Side-chain preferences of a minibinder against a DUF4275 family protein

The surface that the binder covers on its target, a DUF4275 family protein from Gammaproteobacteria, is assembled from helices, strands and loops, and mixes hydrophobic side chains with lysines and acidic residues. The binder has 81 residues and lays two helices across this surface. All structures and outcomes described here are computed predictions, not experimental measurements.

Target sequence: MQNDYEIGPGTILKVFSVEETAEIEKSWMNIFCKNKQGFNTKAYKWQIFSGGGYPSVDGDAAREEYKMQSAEKFVMLPNDGGNAVLTDCLPQACCLSDYYVFPLNMAWVMAFTHEEGWLGPYFAKHKNYNALNKDNLMQVKKAQQKAEAKKKGWI

Starting binder sequence: QTEAEYEAEDRQLVRDFEEWLPHYLTILKLALRDLMMEGLPEGAKREAEERIEAELERRAAEFQQVMDEDLEARRAARRAQ

This is the structural model for those sequences.
């Protein structure tokens, strides 16, 4: 898999098409950017968080929340019109200036900004985070069990 | 905090799940499509799409159960107060 974003650790499982990226973006915005009153999110989607349109924590608190998250797969959505990617490890590095990381079920989002030190990063939870995070942990457990069974030759 | 307020909170959580579900299924379908259909001949693609839809239905049902368990845990916590 091509890794033009220098995203890591882990492996890029898929590079979404332009059309698929647009669908992902639309879905993400319907969840986290539903309250657009007074916000110009056209340039930077994370302005919904900096403007208080959706609850979030920022800075080191956001980084502490992010590093505790576990999911089977993650979407990375660029802010500036690049194709989204699917990866199998929580991203710790990426060469993009502004981008969004979230699990497939959108239990949470981490918004990385070019303004770190002043604005962001932002970590936001879906209103139903508890149930969505339980689903994420269940999928991680299933993936681990499948990998263990395959290693031992049971499947 | 009243029983009516707790029940309204629970109904709002259910509505939030129901609004979220189609967006989750959209993203999940996009992720599964390439993983399950890459390299298939045209004659096998219809069967692969049916398997993807079945997986989407299975995942939606699993999540419904996770949601039901979360609601019950919230009710149990309220009773312990």
């Amino acid at each position: 898999m091509q890794n033009d974003y220098e995203i890591g650790p882990g492996t890029i499982l898929k590079v979404f098409s332009v059309e698929e990226t647009a669908e992902i973006e639309k879905s993400w915005m319907n969840i986290f950017c539903k309250n657009k009153q007074g916000f110009n999110t056209k340039a930077y989607k994370w302005q919904i968080f900096s403007g208080g349109g959706y609850p979030s924590v920022d800075g080191d608190a956001a980084r502490e929340e992010y590093k505790m998250q576990s999911a089977e797969k993650f979407v990375m959505l660029p802010n500036d019109g690049g194709n989204a990617v699917l990866t199998d490890c929580l991203p710790q590095a990426c060469c993009l200036s502004d981008y969004y990381v979230f699990p497939l079920n959108m239990a949470w989002v981490m918004a990385f900004t070019h303004e770190e030190g002043w604005l962001g990063p932002y970590f936001a939870k879906h209103k139903n985070y508890n149930a969505l995070n339980k689903d994420n942990l269940m999928q991680v457990k299933k993936a681990q069990q499948k990998a263990e069974a395959k290693k031992k030759g049971w499947i | 905090q009243t029983e009516a307020e707790y029940e309204a909170e629970d109904r709002q959580l259910v509505r939030d799940f129901e609004e979220w579900l189609p967006h989750y299924l959209t993203i999940l379908k996009l992720a599964l499509r390439d993983l399950m259909m890459e390299g298939l001949p045209e004659g096998a693609k219809r069967e692969a799409e049916e398997r993807i839809e079945a997986e989407l239905e299975r995942r939606a049902a699993e999540f419904q159960q996770v949601m039901d368990e979360d609601l019950e845990a919230r009710r149990a916590a309220r009773r312990a107060q």

Each round makes substitutions in the template, the best binder so far, and is judged against it. Target residues are always identified as such; all others belong to the binder.

Round 1 tests F17K+Y24Q in the first helix, where F17 grazes target N128 and Y24 rests on target L104 and N105. The variant ranks lower. K17 makes no stable contact, Q24 keeps only target N105, and W20 and H23 lose hydrogen bonds. Removing the tyrosine ring may be responsible, but the substitutions are not tested separately.

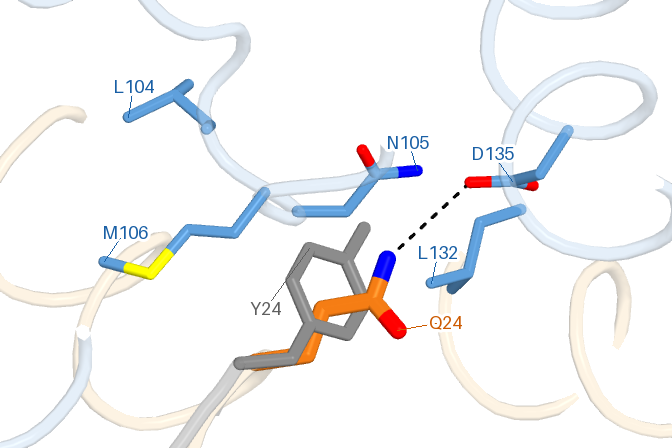
Y24Q near target L104 and N105, with the old side chain in gray, the new one in orange and target residues in blue. Throughout, dashed lines are the polar contacts of just the one model drawn; the text goes by what most predictions agree on, which may be fewer bonds.

Round 2 makes L30Y. The leucine lies against target F16, E20, E23 and I24, and its backbone hydrogen-bonds to target K14. Predicted binding is weaker. Tyrosine loses target I24 and the hydrogen bond, suggesting that the larger ring cannot settle where leucine does.

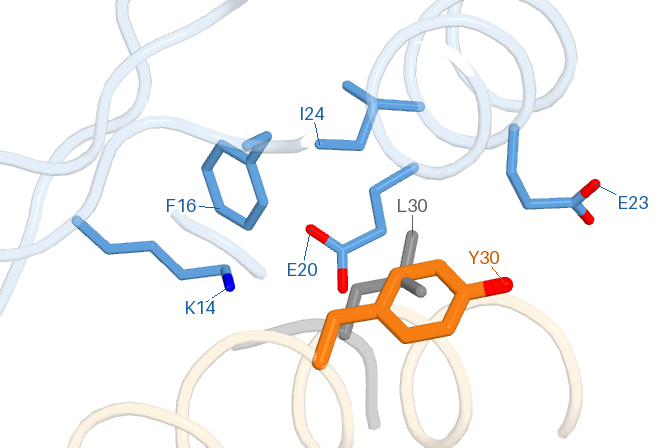
L30Y among target K14, F16, E20, E23 and I24.

In round 3, W20K+L30Y also replaces a tryptophan that contacts target I31, N105, H126 and L132 and hydrogen-bonds to the backbone of target N105. The pair is disfavored by the calculation. K20 retains only target I31 and H126, and brings a positive charge near target K34. Both effects plausibly hurt, although L30Y is already unfavorable alone.

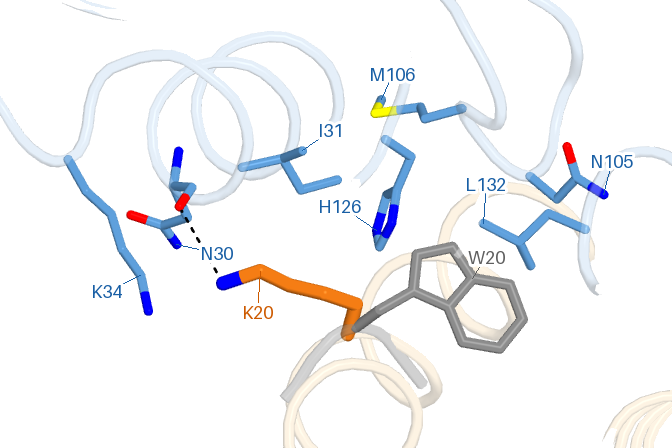
W20K with target I31, K34, N105, H126 and L132.

Round 4 introduces I27N, at a residue nestled among target I24, S27, L104 and M106. It ranks far worse. No reliable bound arrangement is predicted, probably because a polar amide is a poor replacement for isoleucine in a largely hydrophobic pocket.

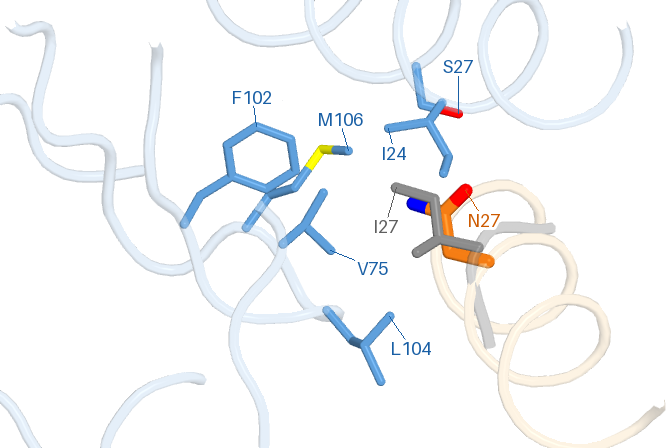
I27N with target I24, S27, L104 and M106.

Round 5 moves to the second helix with M67F, where methionine only brushes target A131. Predicted binding is much stronger, and the variant becomes the template. F67 lies against target N128, and R58 no longer sits near the like charge of target K142. The rigid ring may cover this loop better than flexible methionine can.

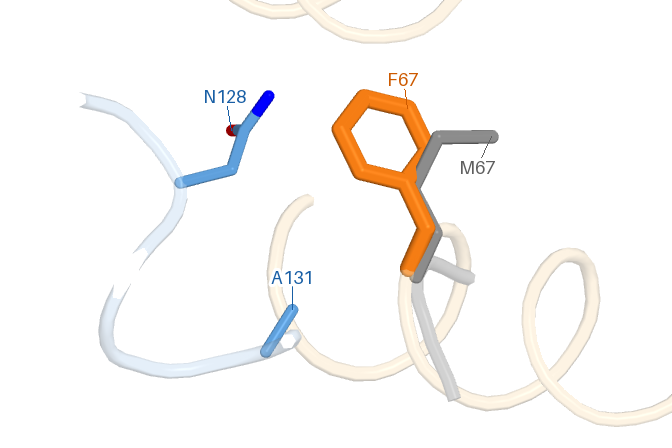
M67F beside target N128 and A131.

Round 6 combines F17I+F63L. F17 is at the fringe of target N128, while F63 covers target A131, L132 and D135. The combination underperforms by a wide margin in silico. I17 remains marginal, L63 loses target A131, and binder L13 loses a backbone hydrogen bond to target N128. The helices may shift against that loop, but neither substitution can be blamed individually.

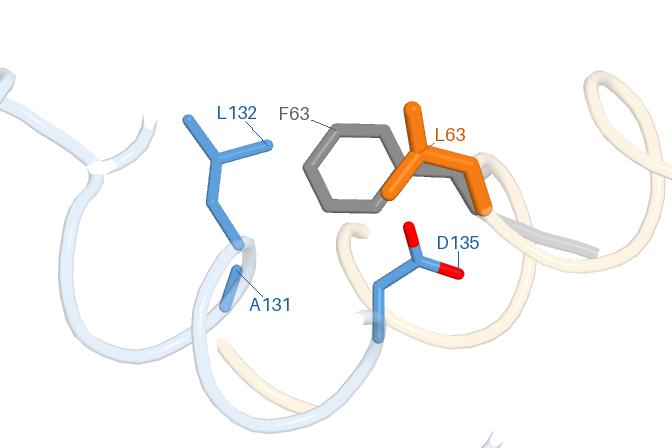
F63L beside target A131, L132 and D135.

Round 7 applies H23Q+D70Y. H23 hydrogen-bonds to target S27 and lies against it and target N30 and I31; D70 touches target A131 and forms a salt bridge with target K134. This design ranks far lower. Q23 keeps only the hydrogen bond, and Y70 exchanges the salt bridge for contact with target N130. I27 and L30 also lose contacts, suggesting a less well seated first helix.

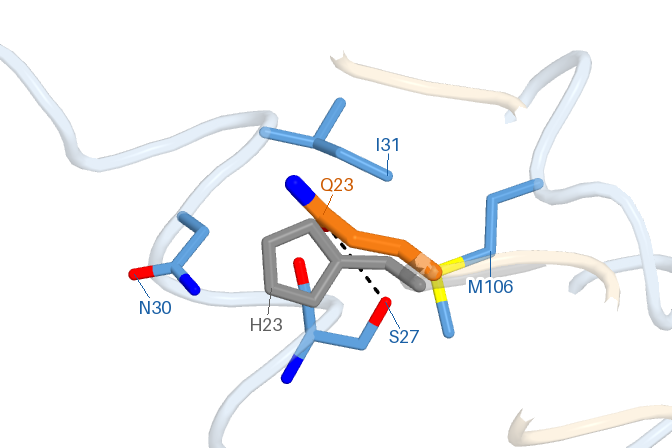
H23Q with target S27, N30, I31 and M106.

In round 8, L30N+E62Y replaces the leucine beside target I24 and a glutamate that touches target M138, hydrogen-bonds to target Q139 and pairs with target K142. The calculation strongly disfavors it. Binder N30 reaches only target E20, and Y62 only target M138. Lost hydrophobic packing and lost polar bonds could each contribute.

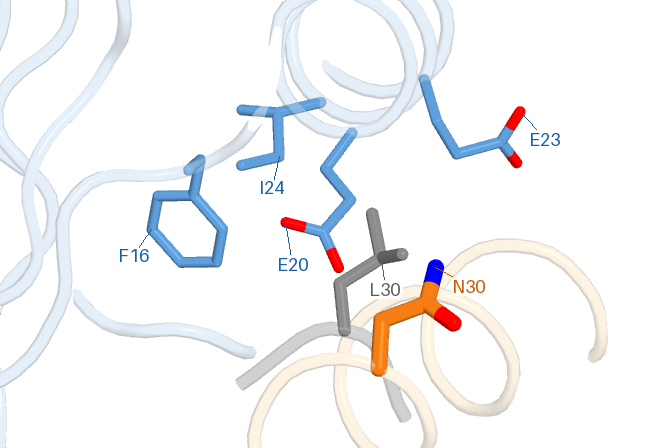
L30N among target F16, E20, E23 and I24.

Round 9 tests R59V. The arginine forms a salt bridge with target E72 and both touches and hydrogen-bonds to target Q139. Predicted binding is much weaker. The binder can no longer be placed with confidence, presumably because short, nonpolar valine supplies neither the reach nor the charge of arginine.

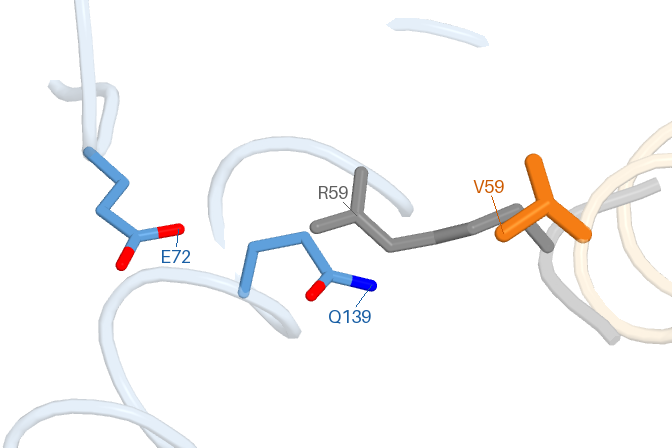
R59V with target E72 and Q139.

Round 10 makes A31F, where the alanine methyl group faces target L86 and L104. The variant ranks far worse. Phenylalanine keeps both partners and adds target K73, but I27 loses target S27, and binder L13 and L30 lose backbone hydrogen bonds. The ring probably props the helix away from a closely fitting surface.

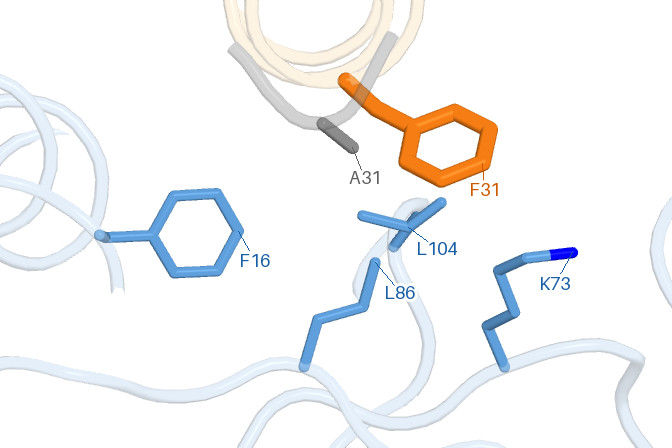
A31F among target F16, K73, L86 and L104.

In round 11, D34A replaces an aspartate that forms a salt bridge with target K14 but also lies near the negative charge of target E20. It outperforms the template in silico and is carried forward. A34 still touches target K14, and E38 in the binder's loop takes over the salt bridge, although L30 loses some contacts. The likely benefit is relief of repulsion without leaving the lysine unpaired.

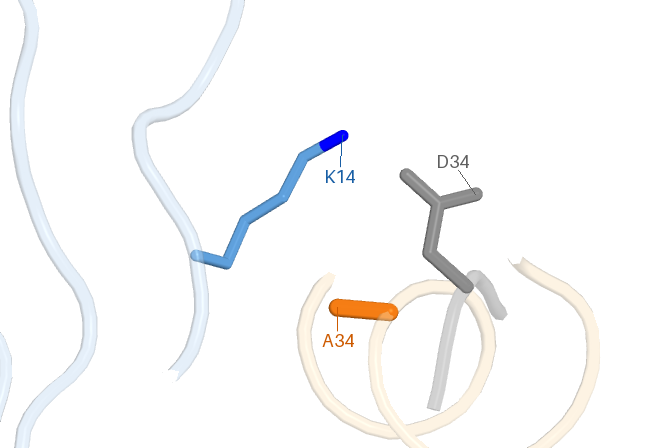
D34A beside target K14.

Round 12 reverses a charge with E50R, at a second-helix position with no persistent target contact. The ranking is essentially unchanged, and the template is kept. Arginine finds no partner either, as expected outside the interface.

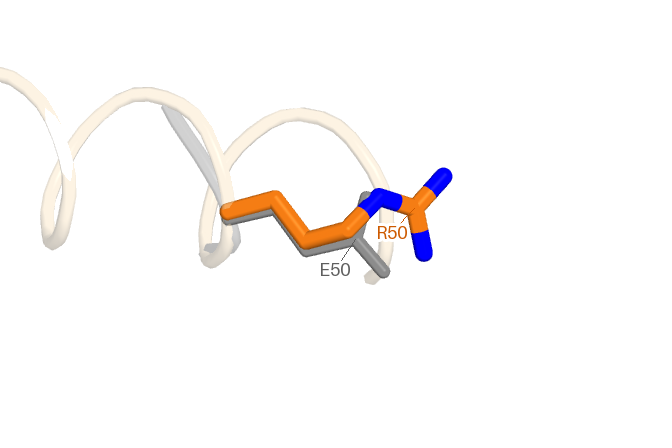
E50R, with no target residue near enough to be drawn.

Round 13 introduces L28P, where leucine only skims target L104. The design ranks lower. Proline does contact target L104, and W20 and Y24 gain partners, but W20 loses its hydrogen bond and H23 much of its packing. Because proline lacks the amide hydrogen that a helix uses, local distortion is a plausible cause.

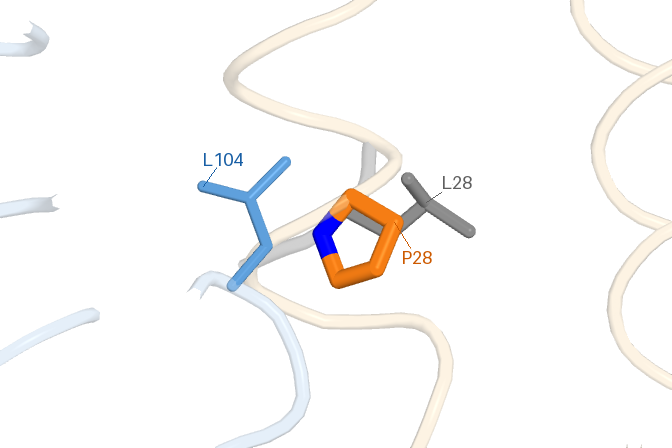
L28P beside target L104.

Round 14 tests H23N+L30E. In this template, H23 spans target S27, N30 and I31, and L30 rests on target E20 and I24. Predicted binding is far weaker. N23 scarcely reaches target S27, while E30 loses target I24 and puts a carboxylate near target E20 and E23. Charge repulsion probably compounds the lost packing.

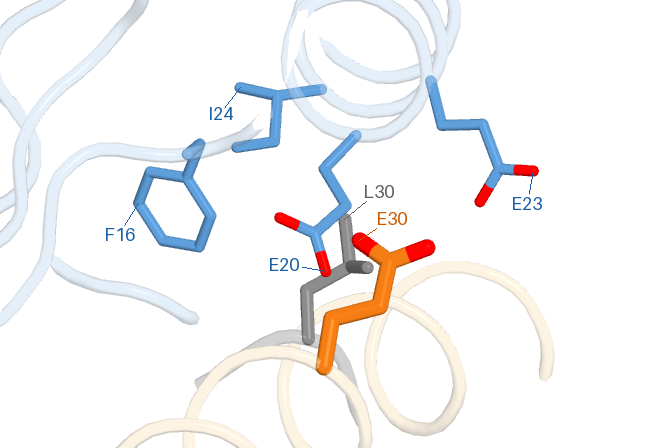
L30E among target F16, E20, E23 and I24.

Round 15 applies F63A+D70Y, where F63 lies over target A131, L132 and D135, and D70 now touches only target A131. The pair is favored by the calculation and enters the template. A63 hardly meets target D135, Y70 covers target N130 and A131, binder L13 settles against target N128, and R59 gains a hydrogen bond to target Q139. Less bulk at one site and more at the other may reseat the second helix. Rounds 6 and 7 changed these same positions with different partners, so context appears to matter, and neither substitution earns the credit alone.

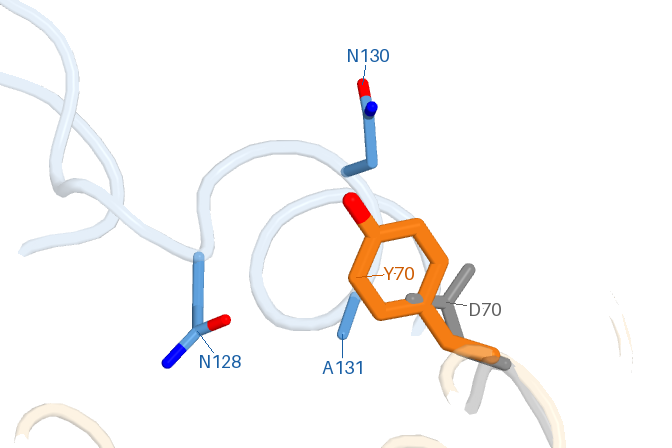
D70Y beside target N128, N130 and A131.

Round 16 makes V66L, at a valine touching target A131, K134 and M138. Predicted binding is about the same, so valine stays. Leucine trades target A131 for target D135, apparently an even exchange.

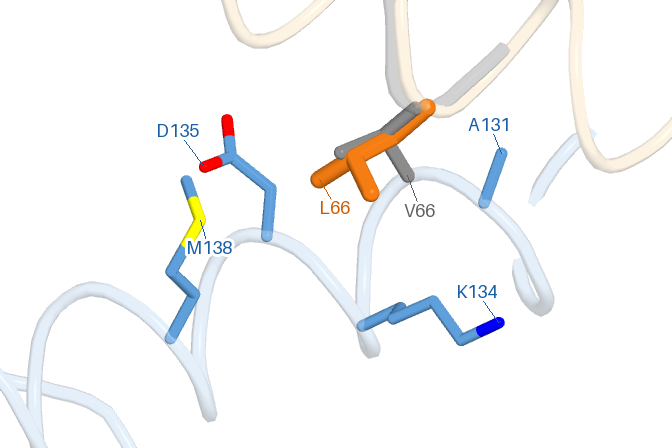
V66L among target A131, K134, D135 and M138.

Round 17 tests F67V, replacing the ring that lies against target N128. The variant underperforms in silico. Valine makes only glancing contact with target A131, and V66 loses target M138, though E69 gains a salt bridge to target K134. Together with round 5, this suggests that an aromatic ring suits the site better than either smaller side chain.

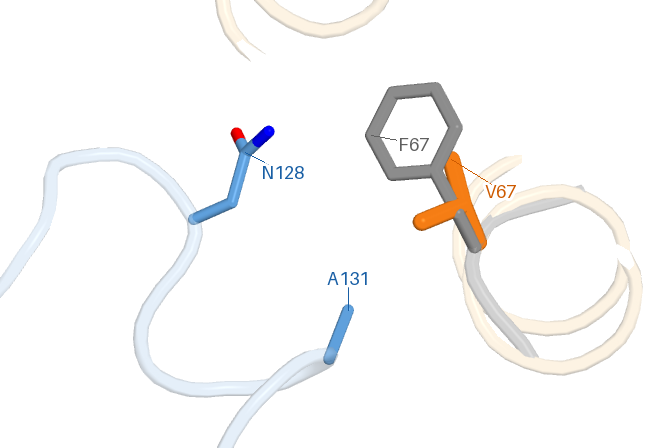
F67V beside target N128 and A131.

The best design overall is that of round 15, which carries D34A+F63A+M67F+D70Y. It ranks far higher than the starting binder, and its interface is predicted with confidence.

Final binder sequence: QTEAEYEAEDRQLVRDFEEWLPHYLTILKLALRALMMEGLPEGAKREAEERIEAELERRAAEAQQVFDEYLEARRAARRAQ

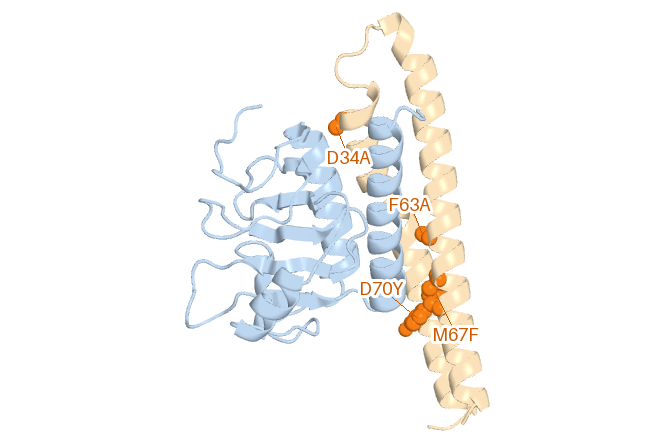
The whole final complex, with the target in pale blue, the binder in pale orange and the side chains that differ from the start as orange spheres.

Along the first helix, the predictions favor hydrophobic side chains of closely matched size: isoleucine at position 27 against target I24, L104 and M106, leucine at 30, and a small alanine at 31. W20, H23 and Y24 extend this face with rings that pack against the target and, in the first two cases, hydrogen-bond to it, although they are tested only in paired substitutions. Position 34 does better as alanine than as aspartate, with E38 available to pair with target K14.

On the second helix, the predictions favor arginine at 59 for target E72 and Q139, an aromatic ring at 67 against target N128, and, less certainly, glutamate at 62 for target K142. Alanine at 63 and tyrosine at 70 are favored together, while position 66 accepts valine or leucine. The calculations argue against polar replacements at 27 and 30, large rings at 30 and 31, negative charge near target E20 and E23, and proline within the first helix.